# Designing a minibinder for a DUF2017 family protein

The target is a DUF2017 family protein from Verrucomicrobiaceae.

Target sequence: MRLTLLKEQELWQLSDMEEVHVELLRQAADDASMTDCPEGRQRLFPSPVPQDQRLREGEFLEDWNEYVTGELDTQFAEDVGTLLADLDGVEIHHTADEEPIDPRYLVKVPLDHAGAWFSSLNQARLMLDLKYALHPDGEHLQLQLDAGLDEGETLHERLAAYMRYEFFALIQEWLVRQVMAADQE

Starting binder: MDKEFVDDLKKLFEKLEKFAEEGDPEEILKEIEKFIEKHEDEAGDKDKRALDIIKLFFKAMKKNPDNFWPLFKQLALFIKVFLDFYEDILNN

A model of the two together, with the target as the first chain:
């Protein structure tokens, strides 16, 4: 898989993807689902005020929660919808004759969708961490493995979730460094 | 990211690809363990994150012989994805 900025075309792209990469990206929409985790909703809509200022900003925080939370909910749903719509535009391209015949995939994304992709992947990572206790850096999984407590399919599911969490983080890092930072300059 | 870490990770991935269908689980685990032991004390922030995931898979594969091959496939996929990003970062 390769990430490329096509600045003159106002695009960025994911190219040379295998089917597994496309499947991981589509899974981000399911991972971002808030319907299964009320705590995830609270984490996705954090207080706009630093914790040390919350006592002084109580009335502002109540107005924020009532008015802004509804708009943030809509925005997050739109961001996931944008990612899915972009993935529906996936193209098949074939490599040169010297490689396996298996198809490779290409997704071209407008530069102004970079924020929606970043937000959707951030939602997915937050929900994965809440559901599987992945922070800090798999420490919870490590402790369970050392204790012999979390074996079989549950362990496999949690390790697969940690892999998705890291895959999404790598894409977000590239987006910040190559696409979103370039827009700010 | 440390170039030696990435070069060794590439070598590990190439070995894992060769093992994928006919490898001995004990040989696979020894190769993963060698990689972990070499880099355990010197990994930077990003290299440490990748190393910690590799360690988790290693322990899971050792403790779950009935799930060895599904876990092995997941580890190989993670290493491939990580290498794809590292090479892209180096070239840009």
């Amino acid at each position: 898989m390769r990430l490329t900025l096509l600045k003159e075309q106002e695009l960025w792209q994911l190219s040379d993807m295998e089917e597994v990469h496309v499947e991981l990206l589509r899974q981000a929409a399911d991972d971002a689902s808030m319907t299964d985790c009320p705590e995830g909703r609270q984490r996705l809509f954090p207080s706009p005020v630093p914790q040390d200022q919350r006592l002084r900003e109580g009335e502002f925080l109540e107005d924020w929660n009532e008015y802004v939370t509804g708009e943030l909910d809509t925005q997050f749903a739109e961001d996931v919808g944008t990612l899915l719509a972009d993935l529906d535009g996936v193209e098949i391209h074939h490599t040169a004759d010297e490689e396996p015949i298996d198809p490779r995939y290409l997704v071209k994304v407008p530069l102004d969708h970079a924020g929606a992709w970043f937000s959707s992947l951030n939602q997915a990572r937050l929900m994965l961490d809440l559901k599987y206790a992945l922070h800090p850096d798999g420490e919870h999984l490590q402790l369970q493995l050392d204790a012999g407590l979390d074996e079989g399919e549950t362990l496999h599911e949690r390790l697969a979730a940690y892999m998705r969490y890291e895959f999404f983080a790598l894409i977000q890092e590239w987006l910040v460094r190559q696409v979103m930072a370039a827009d700010q300059e | 990211m440390d170039k030696e870490f990435v070069d060794d990770l590439k070598k590990l991935f190439e070995k894992l690809e060769k093992f994928a269908e006919e490898g001995d689980p004990e040989e696979i685990l020894k190769e993963i363990e060698k990689f972990i032991e070499k880099h355990e004390d010197e990994a930077g922030d990003k290299d440490k994150r990748a190393l910690d995931i590799i360690k988790l898979f290693f322990k899971a594969m050792k403790k779950n012989p009935d799930n060895f091959w599904p876990l092995f496939k997941q580890l190989a996929l993670f290493i491939k994805v990580f290498l794809d990003f590292y090479e892209d970062i180096l070239n840009n």

All structures and outcomes here are model predictions, and none has been tested experimentally.

## 1. K46V+L71F+V81R+F85I

In the starting binder, our first baseline, Lys46 forms a salt bridge with target Glu173. Binder Leu71 contacts target His156, Val81 contacts Phe167, and Phe85 rests against Met1, Leu3, Phe167, Leu170 and Ile171. What happens to binding with this mutant?

Prediction: It gets much weaker, and no reliable binding arrangement emerges. Losing a salt bridge and placing arginine against a hydrophobic surface could both contribute, but the replacements cannot be judged separately.

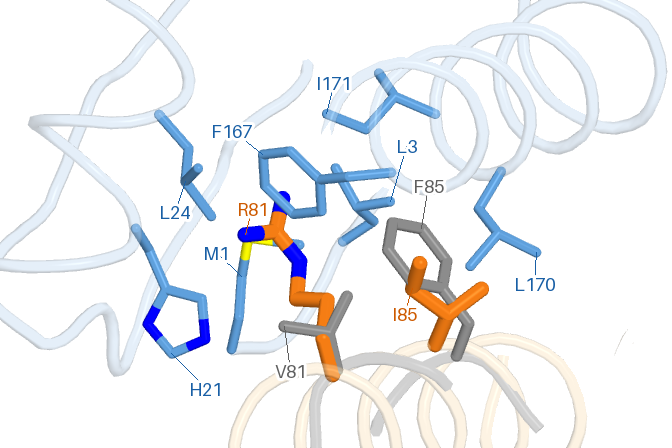
F85I and V81R overlaid on the earlier pose near target Phe167 and Leu170, with old side chains gray, new ones orange and target residues blue. Dashes in these pictures mark polar contacts in a single prediction; the text follows the consensus of the predictions, so the two can differ.

## 2. I53V+K59N+A60L+P70K

Binder Ile53 lies against target Tyr162 and Glu166, and Lys59 pairs with Asp146. Binder Ala60 grazes target Leu145, Leu155 and Leu159, while Pro70 brushes His156. Does binding drop?

Prediction: Yes, it drops, and the mutant's placement is uncertain. Reduced packing at 53 or crowding at 60 might be responsible, though neither is isolated.

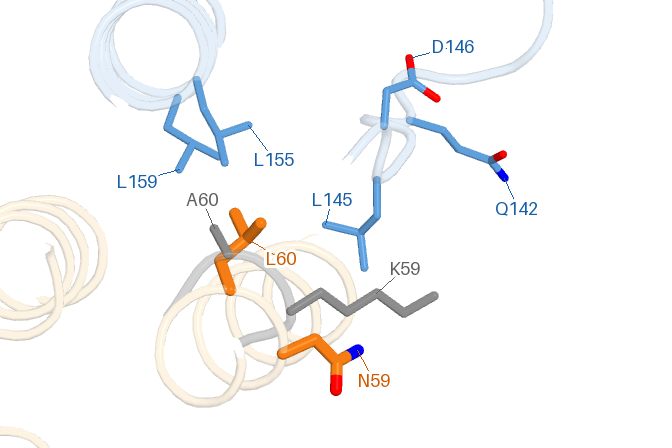
A60L and K59N near target Gln142, Leu145, Asp146 and Leu159.

## 3. A60Y

Binder Ala60 sits at the edge of contact with target Leu145, Leu155 and Leu159. Does A60Y make the association less stable?

Prediction: Yes, much less stable, with no dependable docking geometry. The space beside these leucines probably cannot hold a large ring. A light contact need not mean there is room to grow.

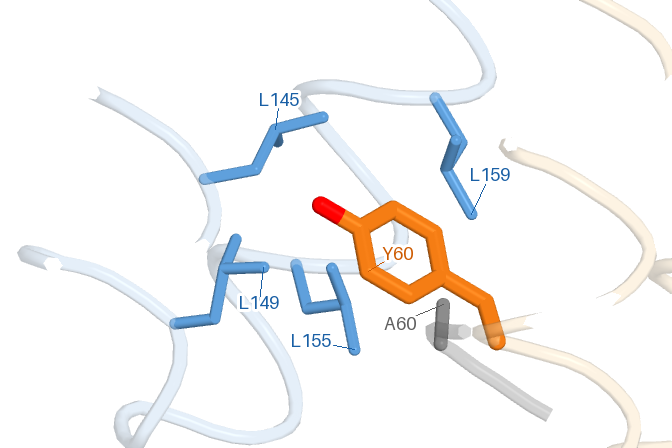
A60Y beside target Leu145, Leu155 and Leu159.

## 4. L56K+K59F+N64Q+N92Y

Binder Leu56 nestles against target Leu141, Gln142 and Tyr162, while Lys59 contacts Gln142 and Asp146. Binder Asn64 and Asn92 only skim the target. Would these replacements hurt binding?

Prediction: Yes, they should hurt, and the complex is poorly defined. Burying lysine's charge at 56 is a plausible cost, but the other replacements may share the blame.

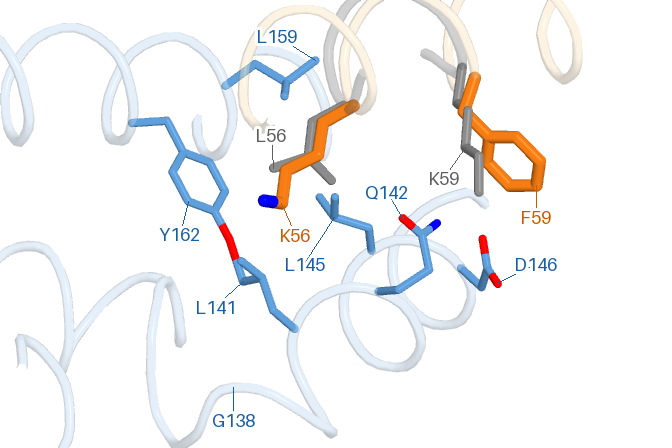
L56K and K59F near target Leu141, Gln142, Asp146 and Tyr162.

## 5. D84I

Binder Asp84 hydrogen-bonds to the backbone of target Met1. How does D84I affect the thermodynamic favourability of binding?

Prediction: It goes down, and the binder cannot be placed with confidence. Isoleucine's side chain cannot hydrogen-bond, so it may leave the target backbone without a polar partner.

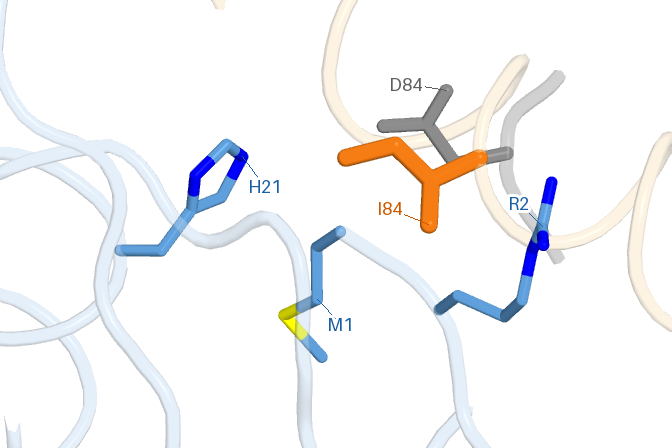
D84I beside target Met1, Arg2 and His21.

## 6. K59E

Binder Lys59 leans on target Gln142 and forms a salt bridge with Asp146. What happens to binding if we reverse its charge?

Prediction: It stays roughly unchanged. Binder Glu59 rests on target Leu145 instead, and Leu56 loses contact with Leu141. The salt bridge seems to add little, perhaps because water competes for both charges. The baseline keeps lysine.

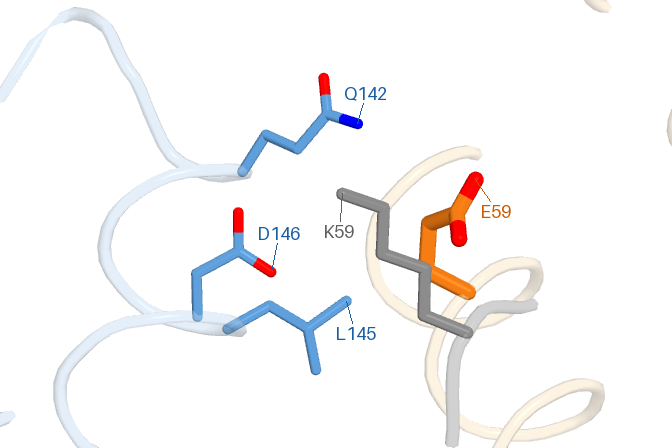
K59E near target Gln142, Leu145 and Asp146.

## 7. F85Y

Binder Phe85 contacts a hydrophobic patch of target Met1, Leu3, Phe167, Leu170 and Ile171. Judge the F85Y mutant: does binding drop?

Prediction: No, it climbs sharply. Binder Tyr85 lies against target Leu170, Glu173 and Trp174, and Arg49 takes over from Lys46 in pairing with Glu173. The hydroxyl probably favors this more polar setting, while the ring preserves packing. This mutant becomes the baseline.

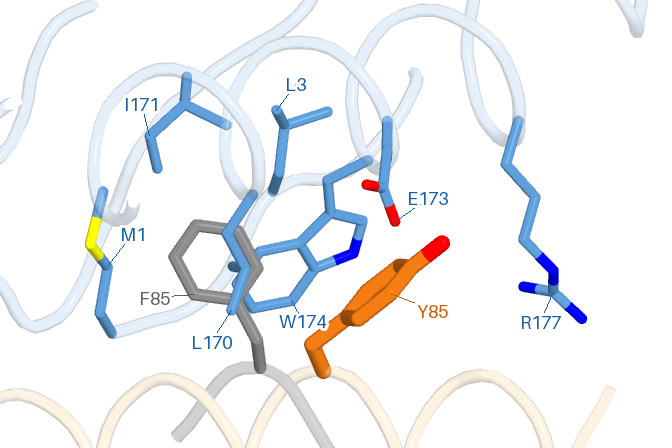
F85Y among target Met1, Leu3, Leu170, Glu173 and Trp174.

## 8. D88A

In the new baseline, binder Asp88 hydrogen-bonds to target Trp174 and Gln178. Does D88A destabilize the association?

Prediction: Yes, severely. Binder Ala88 still touches target Trp174, but the hydrogen bonds vanish, and a new contact between binder Leu56 and target Leu145 does not compensate. The carboxylate appears to anchor this end of the helix.

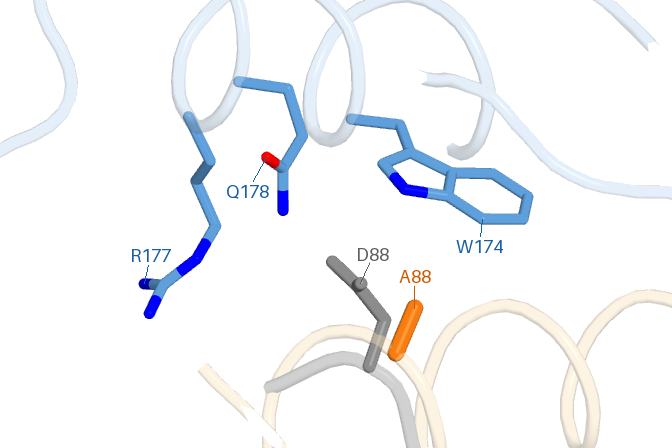
D88A beside target Trp174, Arg177 and Gln178.

## 9. R49Y+I53L+P70L+Y85I

Binder Arg49 forms salt bridges with target Glu166 and Glu173, and Tyr85 covers Leu170, Glu173 and Trp174. Binder Ile53 meets target Tyr162 and Glu166, while Pro70 grazes His156. Would this mutant stick less well?

Prediction: Yes, far less well, with no trustworthy arrangement of the complex. Removing both the charge at 49 and the ring at 85 is a likely cause, though their individual effects are unresolved.

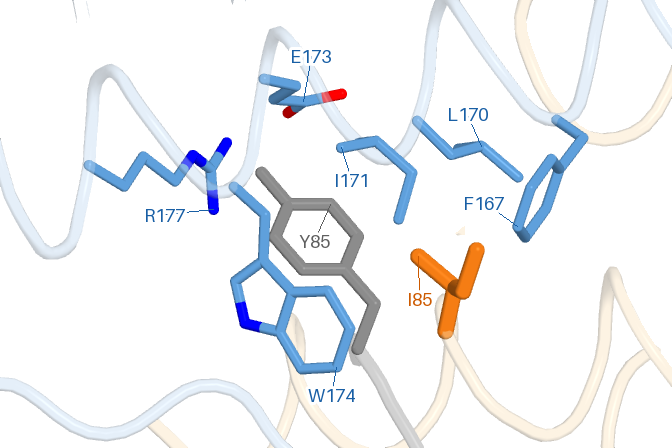
Y85I near target Leu170, Glu173 and Trp174.

## 10. R49Q+A60R+F78L+D84E

Binder Arg49 pairs with target Glu166 and Glu173, and Ala60 now rests on Leu145. Binder Phe78 contacts target Met163 and Glu166, while Asp84 bonds to the Met1 backbone. How is the favourability of binding affected?

Prediction: It falls steeply, and docking is again uncertain. Arginine at 60 would fit the crowding suspected with leucine and tyrosine, but any of these replacements could contribute.

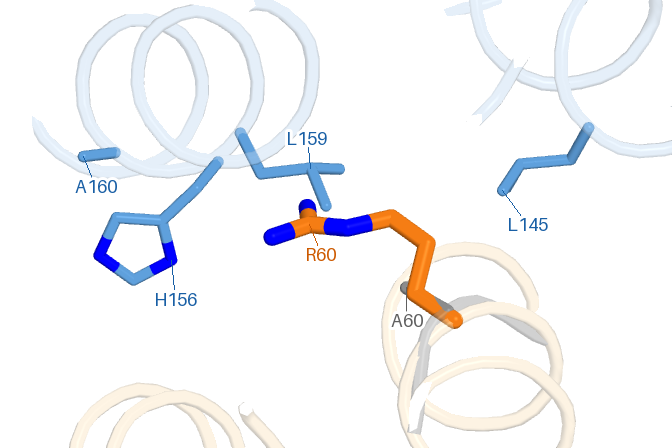
A60R overlaid on the earlier pose near target Leu145, His156 and Leu159.

## 11. F78L

Binder Phe78 sits against target Met163 and Glu166. What happens to binding if we go with F78L alone?

Prediction: It improves. Binder Leu78 keeps those neighbours and adds target Phe167. Other contacts shift too, with binder Pro70 reaching target His156, Leu77 reaching Leu24, and Asp84 reaching Trp174. The smaller side chain may let the helix settle better, which suggests the previous mutant suffered from its other replacements. F78L joins the baseline.

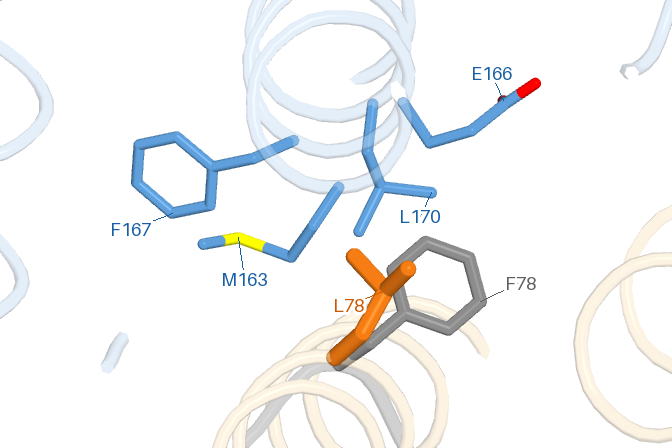
F78L beside target Met163, Glu166 and Phe167.

## 12. L56M

Binder Leu56 is surrounded by target Leu141, Gln142, Leu159 and Tyr162. Does binding drop with methionine here?

Prediction: No, it holds steady. Binder Met56 trades target Leu159 for Gly138 and keeps the other contacts. Either nonpolar side chain seems to fill the site adequately. Leucine stays in the baseline.

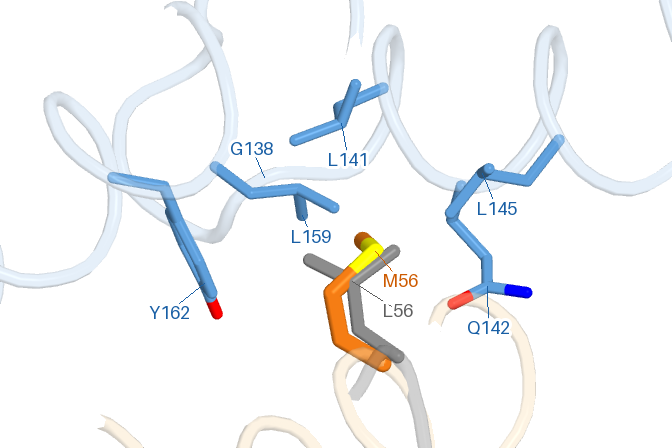
L56M among target Gly138, Leu141, Gln142 and Tyr162.

## 13. Q74Y+V81A+F82M+I89V

Binder Gln74 contacts target Ala160 and Met163, and Val81 contacts Phe167 and Leu170. Binder Phe82 also meets target Leu170, while Ile89 meets Arg177. Does this combination make the association less stable?

Prediction: No, it becomes more stable. Binder Tyr74 keeps glutamine's contacts and adds packing and a hydrogen bond with target His156. Binder Ala81 retains target Phe167, Met82 only skims Leu170, and Val89 retains Arg177. The new ring may help, as may reduced bulk elsewhere, but neither is tested alone. All four replacements enter the baseline.

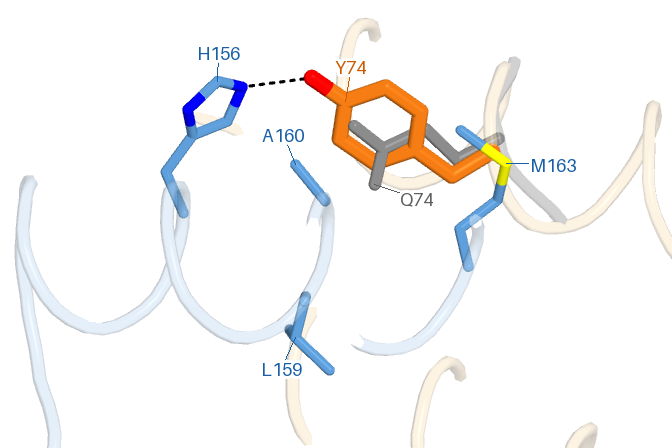
Q74Y near target His156, Ala160 and Met163.

## 14. Y74F

Binder Tyr74 hydrogen-bonds to target His156 and lies across His156, Ala160 and Met163. Would removing its hydroxyl hurt binding?

Prediction: No, there is likely no real effect. Binder Phe74 loses the hydrogen bond but keeps the packing and adds target Leu159. Elsewhere, binder Asp88 loses a salt bridge with target Arg2. The hydroxyl appears dispensable, and the baseline is unchanged.

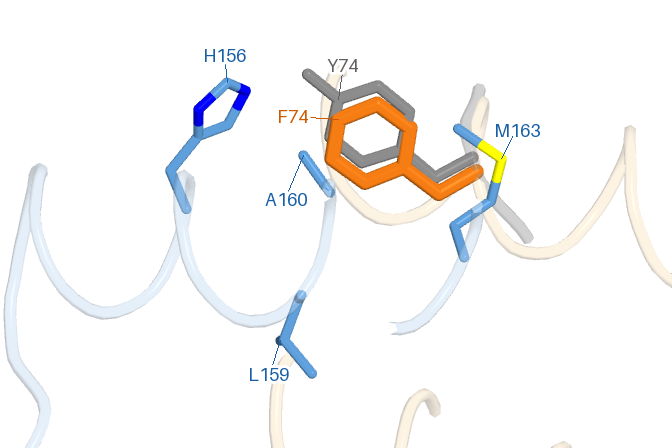
Y74F beside target His156, Leu159, Ala160 and Met163.

## 15. G44N+K59A+K63L+Y74F

Binder Gly44 has no lasting target contact. Binder Lys59 pairs with target Asp146, Lys63 bonds to the Leu145 backbone, and Tyr74 bonds to His156. How does this mutant affect the favourability of binding?

Prediction: It is essentially unaffected. Binder Asn44 makes no steady contact either, Ala59 and Leu63 only brush the target, and Phe74 packs as before. Binder Ala60 gains contact with target Leu155. The lost polar bonds seem expendable, although opposing effects could cancel. The baseline stays.

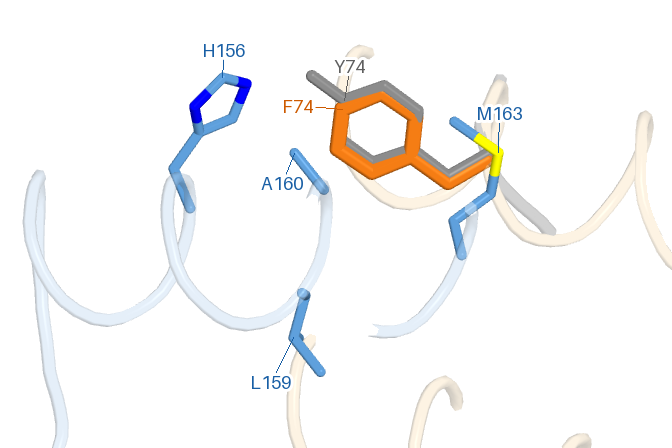
Y74F near target His156, Leu159, Ala160 and Met163.

## What this target favors

The best design is mutant 13, which carries Q74Y+F78L+V81A+F82M+F85Y+I89V and is predicted to bind far better than the starting binder.

Final binder: MDKEFVDDLKKLFEKLEKFAEEGDPEEILKEIEKFIEKHEDEAGDKDKRALDIIKLFFKAMKKNPDNFWPLFKYLALLIKAMLDYYEDVLNN

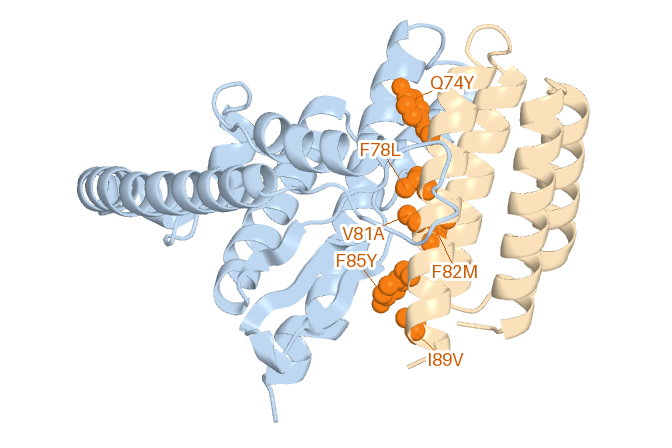
The final complex, with the target pale blue, the binder pale orange and side chains that differ from the start as orange spheres.

The predictions favor two binder helices laid along a largely hydrophobic target surface, with polar anchors at one end. The clearest preferences are binder Tyr85 against target Leu170, Glu173 and Trp174, binder Asp88 bonding to target Trp174 and Gln178, and binder Asp84 at the target's Met1 backbone. Avoid stripping the polar groups from these positions.

In the middle, the predictions favor leucine over phenylalanine at binder position 78, facing target Met163 and Phe167. They accept leucine or methionine at 56 and either aromatic tried at 74. Position 60 is best kept small, since every larger residue came in a mutant with weaker predicted binding.

Binder Arg49, paired with target Glu166 and Glu173, and Ile53, against target Tyr162, are worth retaining, though neither was changed alone. Similarly tentative evidence argues against positive charge at 56 or 81. Position 59 is more forgiving, as predicted binding holds without its salt bridge.